Biochemist: This site on a gammaproteobacterial response regulator is helical, with leucines, an isoleucine and a tyrosine lying among charged side chains. How does a binder cover the greasy parts while accommodating the charges?

The target sequence: MTSKPFSLNKAFKELLQRVEGTSIKRKELIQLATSTTELNLVQSTRFIAKNVNILTTKNLITASGERNARTYHFSDSLLMLLDQKTCDSKPNDVCHTENEVRQQETLLKIEEAKTSTELKMILGEIEAYRDFLTKYPANRQIIQKLLHQTKEQSTQLYGRLNALKKVIQETNMKSDKAC

The starting minibinder, 72 residues long: SPLADRYLASALRLAREHLRLREAGLVGSAEFRKRLEDAEMAFRLYNDWRDQSAPASPEEREYLGVARRLRQ

The predicted pose of the binder on its target:
């Protein structure tokens, strides 16, 4: 039986990275979760309690204070896990993060335009095959096979186009909020 | 036919939103053309997959009406 390596919940890691300093009050952490996620107050409270309990069990967080006024203190080990100083990466500043988001948005829009153009070409090809069916009855079976294959391709391209549009929409919504 | 139904729903949704935005004056020329192109593309896909012998559905007739208004 192999022990499972510890992994920090991604959403919780991102939340802790927003904390200034090495400690935070429980109420402030819950409010931060409510303001930065789509969780309501009750959901945020449960989310924080669950993940803080996990970290406390692993000695990555300690709690101080009274039951209704707890403060959580991050260990050095937790600070390392938050990808601050102990990773082999250079610190990414806000300027680099925004640049990467804008570069990725540009690449996504280029791919959307390319996929849209490909789909328009495939739709034109379908129209040509339909015309060929009336003009070349001796080739009917070959043309029908090509038409069917091309219609299947058009469906795949449309699905890809919709996926690209959804990713672009979600990226714009995240970018607007972050700024 | 379920595929055709999805294409028609997409075309109609895009055309309705386009008309609403035009009537509200909220869409610029480039965004206006892009939304119209997307609606027309979805409708062409609908025509490729629909039962050609079936009569026009209420949704198809609505799309054609909205598309006619958009051309004005």
């Amino acid at each position: 039986m192999t022990s499972k390596p510890f992994s920090l919940n991604k959403a919780f890691k991102e939340l802790l990275q927003r904390v200034e300093g090495t400690s935070i009050k429980r109420k402030e952490l819950i409010q931060l979760a409510t303001s930065t996620t789509e969780l309501n107050l009750v959901q945020s409270t449960r989310f924080i309690a669950k993940n803080v309990n996990i970290l406390t069990t692993k000695n990555l967080i300690t709690a101080s204070g009274e039951r209704n006024a707890r403060t959580y203190h991050f260990s050095d080990s937790l600070l390392m896990l938050l990808d601050q100083k102990t990773c082999d990466s250079k610190p990414n500043d806000v300027c680099h993060t925004e640049n990467e988001v804008r570069q990725q948005e540009t690449l996504l829009k280029i791919e959307e335009a390319k996929t849209s153009t490909e789909l328009k070409m495939i739709l034109g090809e379908i129209e040509a095959y339909r015309d060929f069916l009336t003009k070349y009855p001796a080739n009917r079976q070959i043309i029908q096979k090509l038409l069917h294959q091309t219609k299947e391709q058009s469906t795949q391209l449309y699905g890809r186009l919709n996926a690209l549009k959804k990713v672009i929409q979600e990226t714009n919504m995240k970018s607007d909020k972050a700024c | 036919s379920p595929l055709a139904d999805r294409y028609l729903a997409s075309a109609l949704r895009l055309a309705r939103e386009h008309l609403r935005l035009r009537e509200a004056g909220l869409v610029g020329s480039a965004e206006f053309r892009k939304r119209l192109e997307d609606a027309e593309m979805a409708f062409r896909l609908y025509n490729d997959w629909r039962d050609q012998s079936a009569p026009a559905s209420p949704e198809e007739r609505e799309y054609l009406g909205v598309a006619r208004r958009l051309r004005q």

Structural biologist: We can compare variants, each made from the best design so far, the incumbent. Every structure and effect on binding here is computed, and none is measured.

Biochemist: Take p.Met41Tyr, in the binder's second helix, where methionine rests against target Leu119 and Lys120. Does it do anything to binding at all?

Structural biologist: Yes, it is predicted to weaken it. No reliable pose emerges, but a rigid aromatic ring may fit poorly where a flexible chain lay.

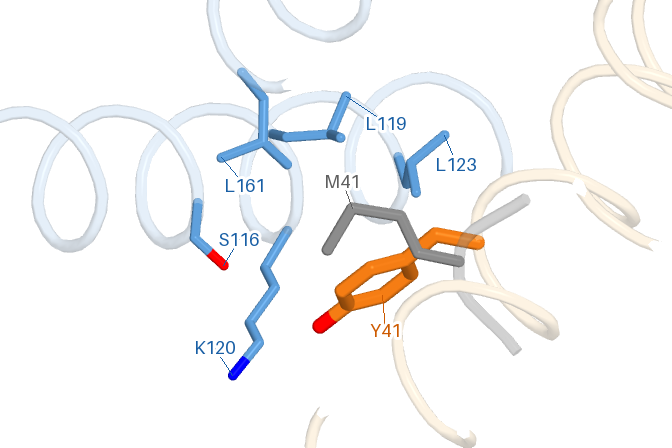
The p.Met41Tyr replacement, old side chain gray and new orange, with target residues including Leu119 and Lys120 in blue. These views use one predicted model apiece and draw its polar contacts as dashes; the discussion ignores those that don't recur across predictions.

Biochemist: On the same helix, Asp38 forms a salt bridge with target Lys165. Does p.Asp38Ile render the binder less effective?

Structural biologist: Yes, less effective in the prediction, with its placement uncertain. Isoleucine cannot pair with the lysine's charge, which probably accounts for the loss.

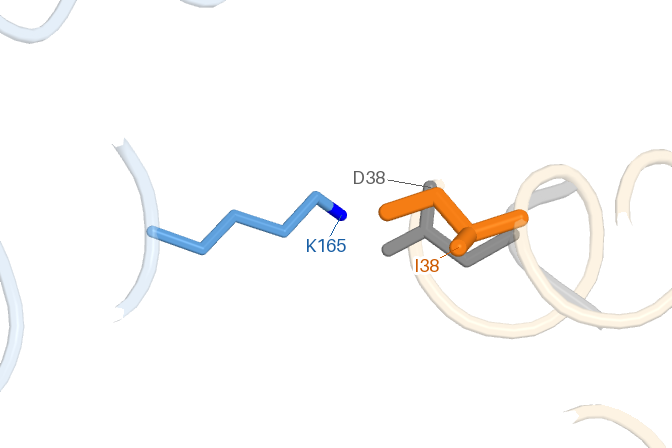
The p.Asp38Ile variant laid onto the incumbent's pose, beside target Lys165.

Biochemist: Binder Ala42, a turn along, only grazes target Tyr158. Does p.Ala42Val show enhanced affinity over the incumbent?

Structural biologist: No, predicted affinity is comparable, so alanine stays. Valine packs against Tyr158 and binder Leu45 reaches target Leu119, but binder Leu3 leaves target Thr155. These changes may cancel out.

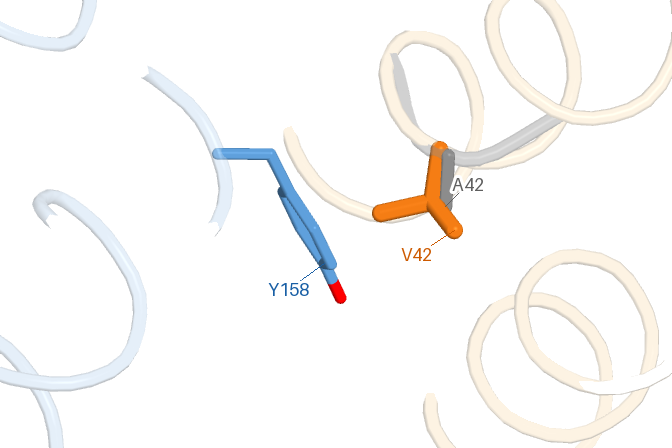
The p.Ala42Val site and target Tyr158, with the old binder laid onto the new pose.

Biochemist: In the second helix, Arg44 touches target Leu123 and pairs with Glu127, while binder Leu45 contacts target Leu123, Ser154 and Tyr158. Does p.Arg44Ala + p.Leu45Tyr affect binding?

Structural biologist: Yes, modelled binding weakens, and there is no dependable pose. The lost salt bridge or the added bulk could be responsible; this step cannot separate them.

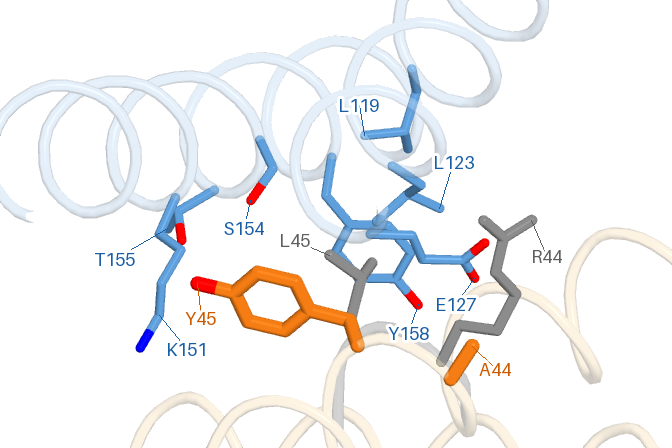
The p.Arg44Ala + p.Leu45Tyr variant overlaid on the incumbent's pose, near target Leu123, Glu127 and Tyr158.

Biochemist: Does changing that leucine alone, with p.Leu45Phe, make the binder less effective?

Structural biologist: Yes, it is expected to be less effective, and its docking is unresolved. Phenylalanine is still hydrophobic, so the ring's shape or size may be the difficulty.

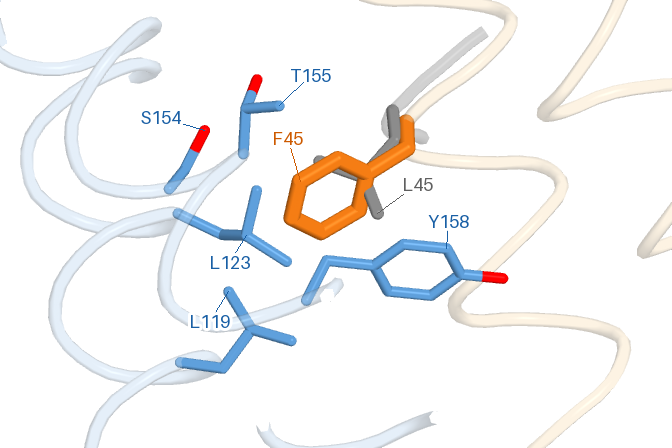
The p.Leu45Phe replacement among target Leu119, Leu123, Ser154, Thr155 and Tyr158.

Biochemist: And does p.Leu45Ser, at the same spot, enhance affinity?

Structural biologist: No, computed affinity is diminished, again without a trustworthy pose. Small, polar serine probably cannot supply the leucine's nonpolar packing.

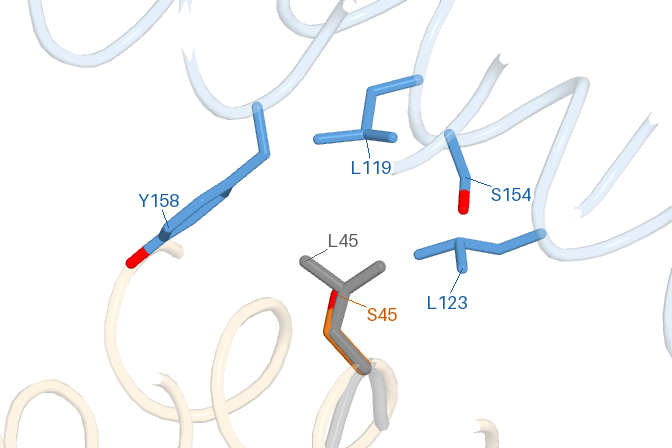
The p.Leu45Ser variant set onto the incumbent's pose, near target Leu123, Ser154 and Tyr158.

Biochemist: Binder Glu37, also in the second helix, pairs with target Lys120. Does p.Glu37Arg do anything to binding?

Structural biologist: Yes, it weakens predicted binding, so the starting design remains the incumbent. The geometry is uncertain, but reversing the charge plausibly turns attraction into repulsion.

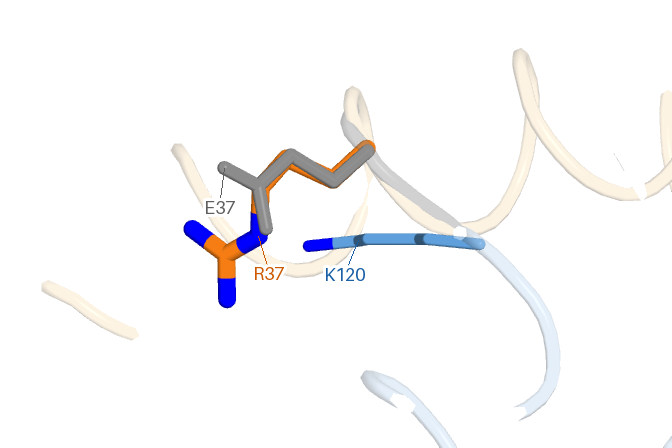
The p.Glu37Arg variant superposed on the incumbent's pose, beside target Lys120.

Biochemist: Pro2, at the start of the binder's first helix, has no lasting target contact. Does p.Pro2Ser make binding less effective?

Structural biologist: No, it is modelled as equally effective, and proline stays. Serine makes no steady contact either, which likely explains the indifference.

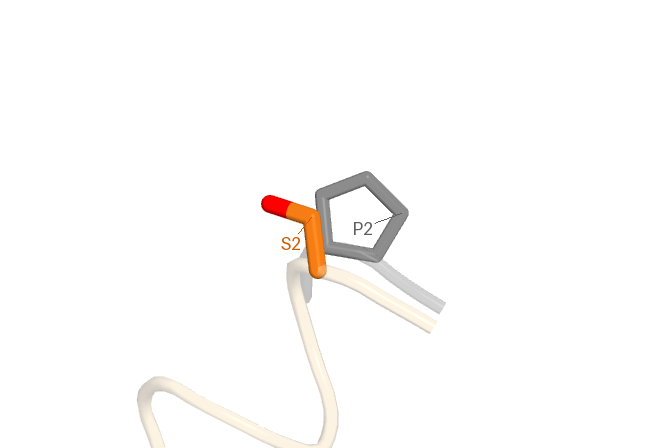
The p.Pro2Ser replacement, with no target residue close enough to draw.

Biochemist: Back to binder Met41, against target Leu119 and Lys120. Does p.Met41Asn show enhanced affinity?

Structural biologist: No, predicted affinity is diminished, and no pose is convincing. With tyrosine also scoring poorly, I infer that this position prefers a flexible, nonpolar chain.

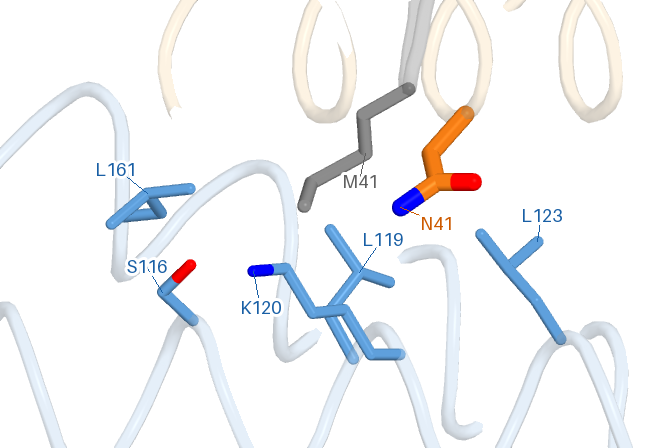
The p.Met41Asn replacement near target Leu119, Lys120 and Leu123.

Biochemist: Does p.Leu45Met, replacing the leucine that meets target Leu123, Ser154 and Tyr158, affect binding at all?

Structural biologist: Yes, it is predicted to strengthen it, and this becomes the incumbent. Met45 keeps Ser154 and Tyr158 but gives up Leu123. Binder Met41 gains target Tyr158, while binder Leu3 loses target Thr155. An unbranched hydrophobic chain may settle in better than leucine or a ring, while offering packing that serine lacks.

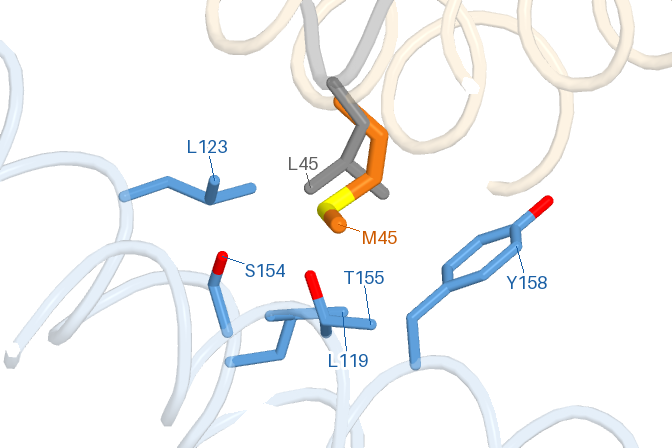
The p.Leu45Met replacement with target Leu123, Ser154, Thr155 and Tyr158.

Biochemist: Lys34, in the binder's second helix, makes a salt bridge to target Glu112. Does p.Lys34Glu render the binder less effective?

Structural biologist: No, equally effective by prediction, and it is not carried forward. Glu34 finds no stable partner, while binder Trp49 picks up target Glu152, a contact also present at the start. The bridge may contribute little, as is common for solvent-exposed ion pairs.

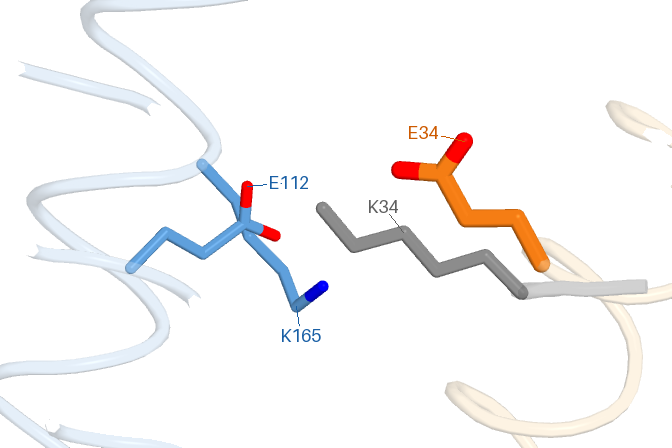
The p.Lys34Glu replacement with target Glu112 and Lys165.

Biochemist: Late in that helix, Asp48 lies against target Ile126 and has backbone hydrogen bonds with Arg130 and Lys151. Does p.Asp48Val enhance affinity over the incumbent?

Structural biologist: Yes, predicted affinity is greatly enhanced, making this the new incumbent. Valine packs against both Ile126 and Lys151, retaining the backbone bond only to Arg130. Binder Asn47 adds its own backbone bond to that arginine, and binder Trp49 contacts target Glu152. The isoleucine and the lysine's hydrocarbon stem probably suit valine better than a carboxylate, which is costly to strip of water.

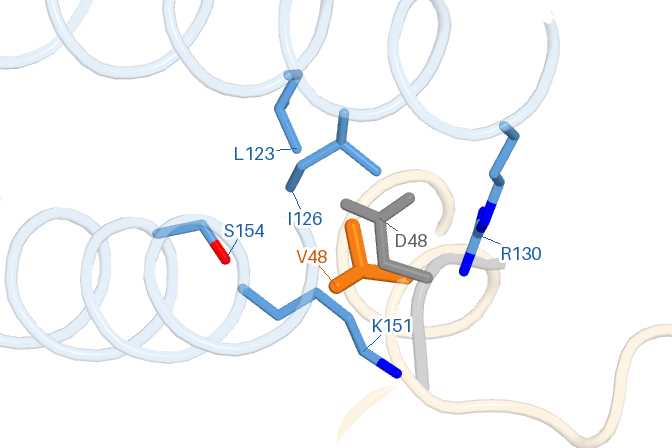
The p.Asp48Val replacement among target Ile126, Arg130 and Lys151.

Biochemist: Ser10 in the binder's first helix just brushes target Tyr158, and Ser29 in its second has no steady contact. Does p.Ser10Glu + p.Ser29Pro do anything to binding?

Structural biologist: Yes, computed binding strengthens, and both replacements join the incumbent. Glu10 hydrogen-bonds to Tyr158 and packs against it. Pro29 stays off the target, though it might steady the start of its helix. Since they arrive together, neither can take the credit.

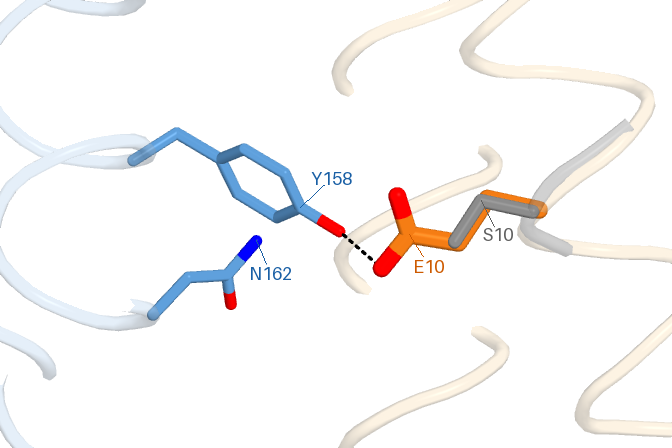
The p.Ser10Glu replacement beside target Tyr158 and Asn162.

Biochemist: Binder Asn47, in the second helix, has that backbone bond to target Arg130. Does p.Asn47Gln make the binder less effective?

Structural biologist: No, it is predicted to be equally effective, so asparagine stays. The bond persists, presumably because it depends little on the side chain.

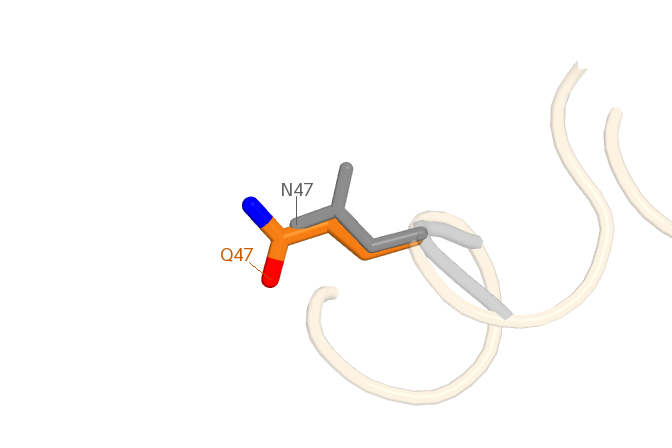
The p.Asn47Gln replacement, with no target residue near enough to draw.

Biochemist: Binder Glu10 now bonds to target Tyr158 and leans on it. Does p.Glu10Arg show enhanced affinity?

Structural biologist: No, modelled affinity is comparable, and glutamate is retained. Arginine keeps both interactions and adds a hydrogen bond to target Asn162, without evident benefit. The sign of the charge seems unimportant here.

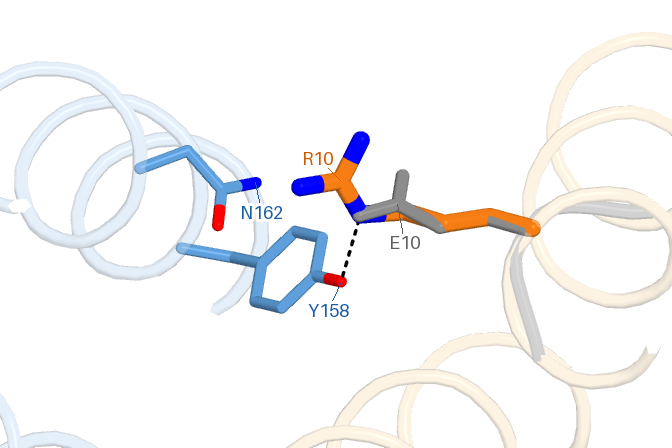
The p.Glu10Arg site with target Tyr158 and Asn162, the old binder laid onto the new pose.

Biochemist: Does p.Glu10Tyr, replacing that same partner of target Tyr158, affect binding?

Structural biologist: Not really, it is predicted to be neutral and is not kept. Tyrosine scarcely reaches Tyr158, so the contacts do not explain the tie. That cautions against crediting Glu10's hydrogen bond for the earlier gain.

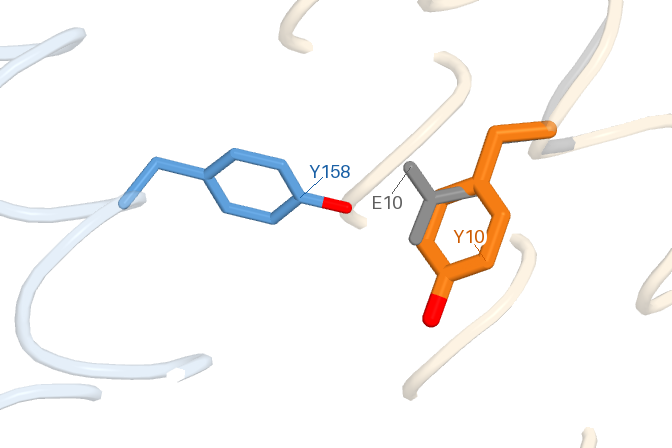
The p.Glu10Tyr site with target Tyr158, the old binder overlaid on the new pose.

Biochemist: Which design ranks best overall?

Structural biologist: The one carrying p.Ser10Glu + p.Ser29Pro + p.Leu45Met + p.Asp48Val. Its predicted binding is far better than the starting design's, and its interface is modelled with confidence.

Its sequence: SPLADRYLAEALRLAREHLRLREAGLVGPAEFRKRLEDAEMAFRMYNVWRDQSAPASPEEREYLGVARRLRQ

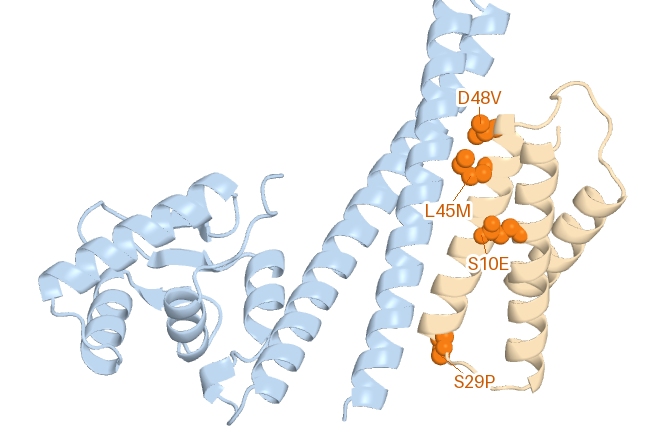
The whole final complex, target pale blue and binder pale orange, with side chains that differ from the start as orange spheres.

Biochemist: So what does this target want from a binder?

Structural biologist: The predictions favor a nonpolar stripe along the binder's second helix. Flexible Met41 covers target Leu119, Lys120 and Tyr158, and Met45 meets target Ser154, Thr155 and Tyr158. Compact Val48 sits against target Ile126 and Lys151. Binder Trp49 and Tyr7 add aromatic packing, though no step tests them.

Around that stripe, the predictions favor acidic residues at binder positions 37 and 38, near target Lys120 and Lys165, although only Asp38 keeps its salt bridge in the final model. Binder Arg44 pairs with target Glu127, but is never changed alone. Binder positions 2, 10, 34, 42 and 47 tolerate the alternatives tried.

The choices to avoid, by these predictions, are aromatic rings or short polar side chains at 41 and 45, a positive charge at 37, a hydrophobic replacement for the acid at 38, and aspartate in place of valine at 48.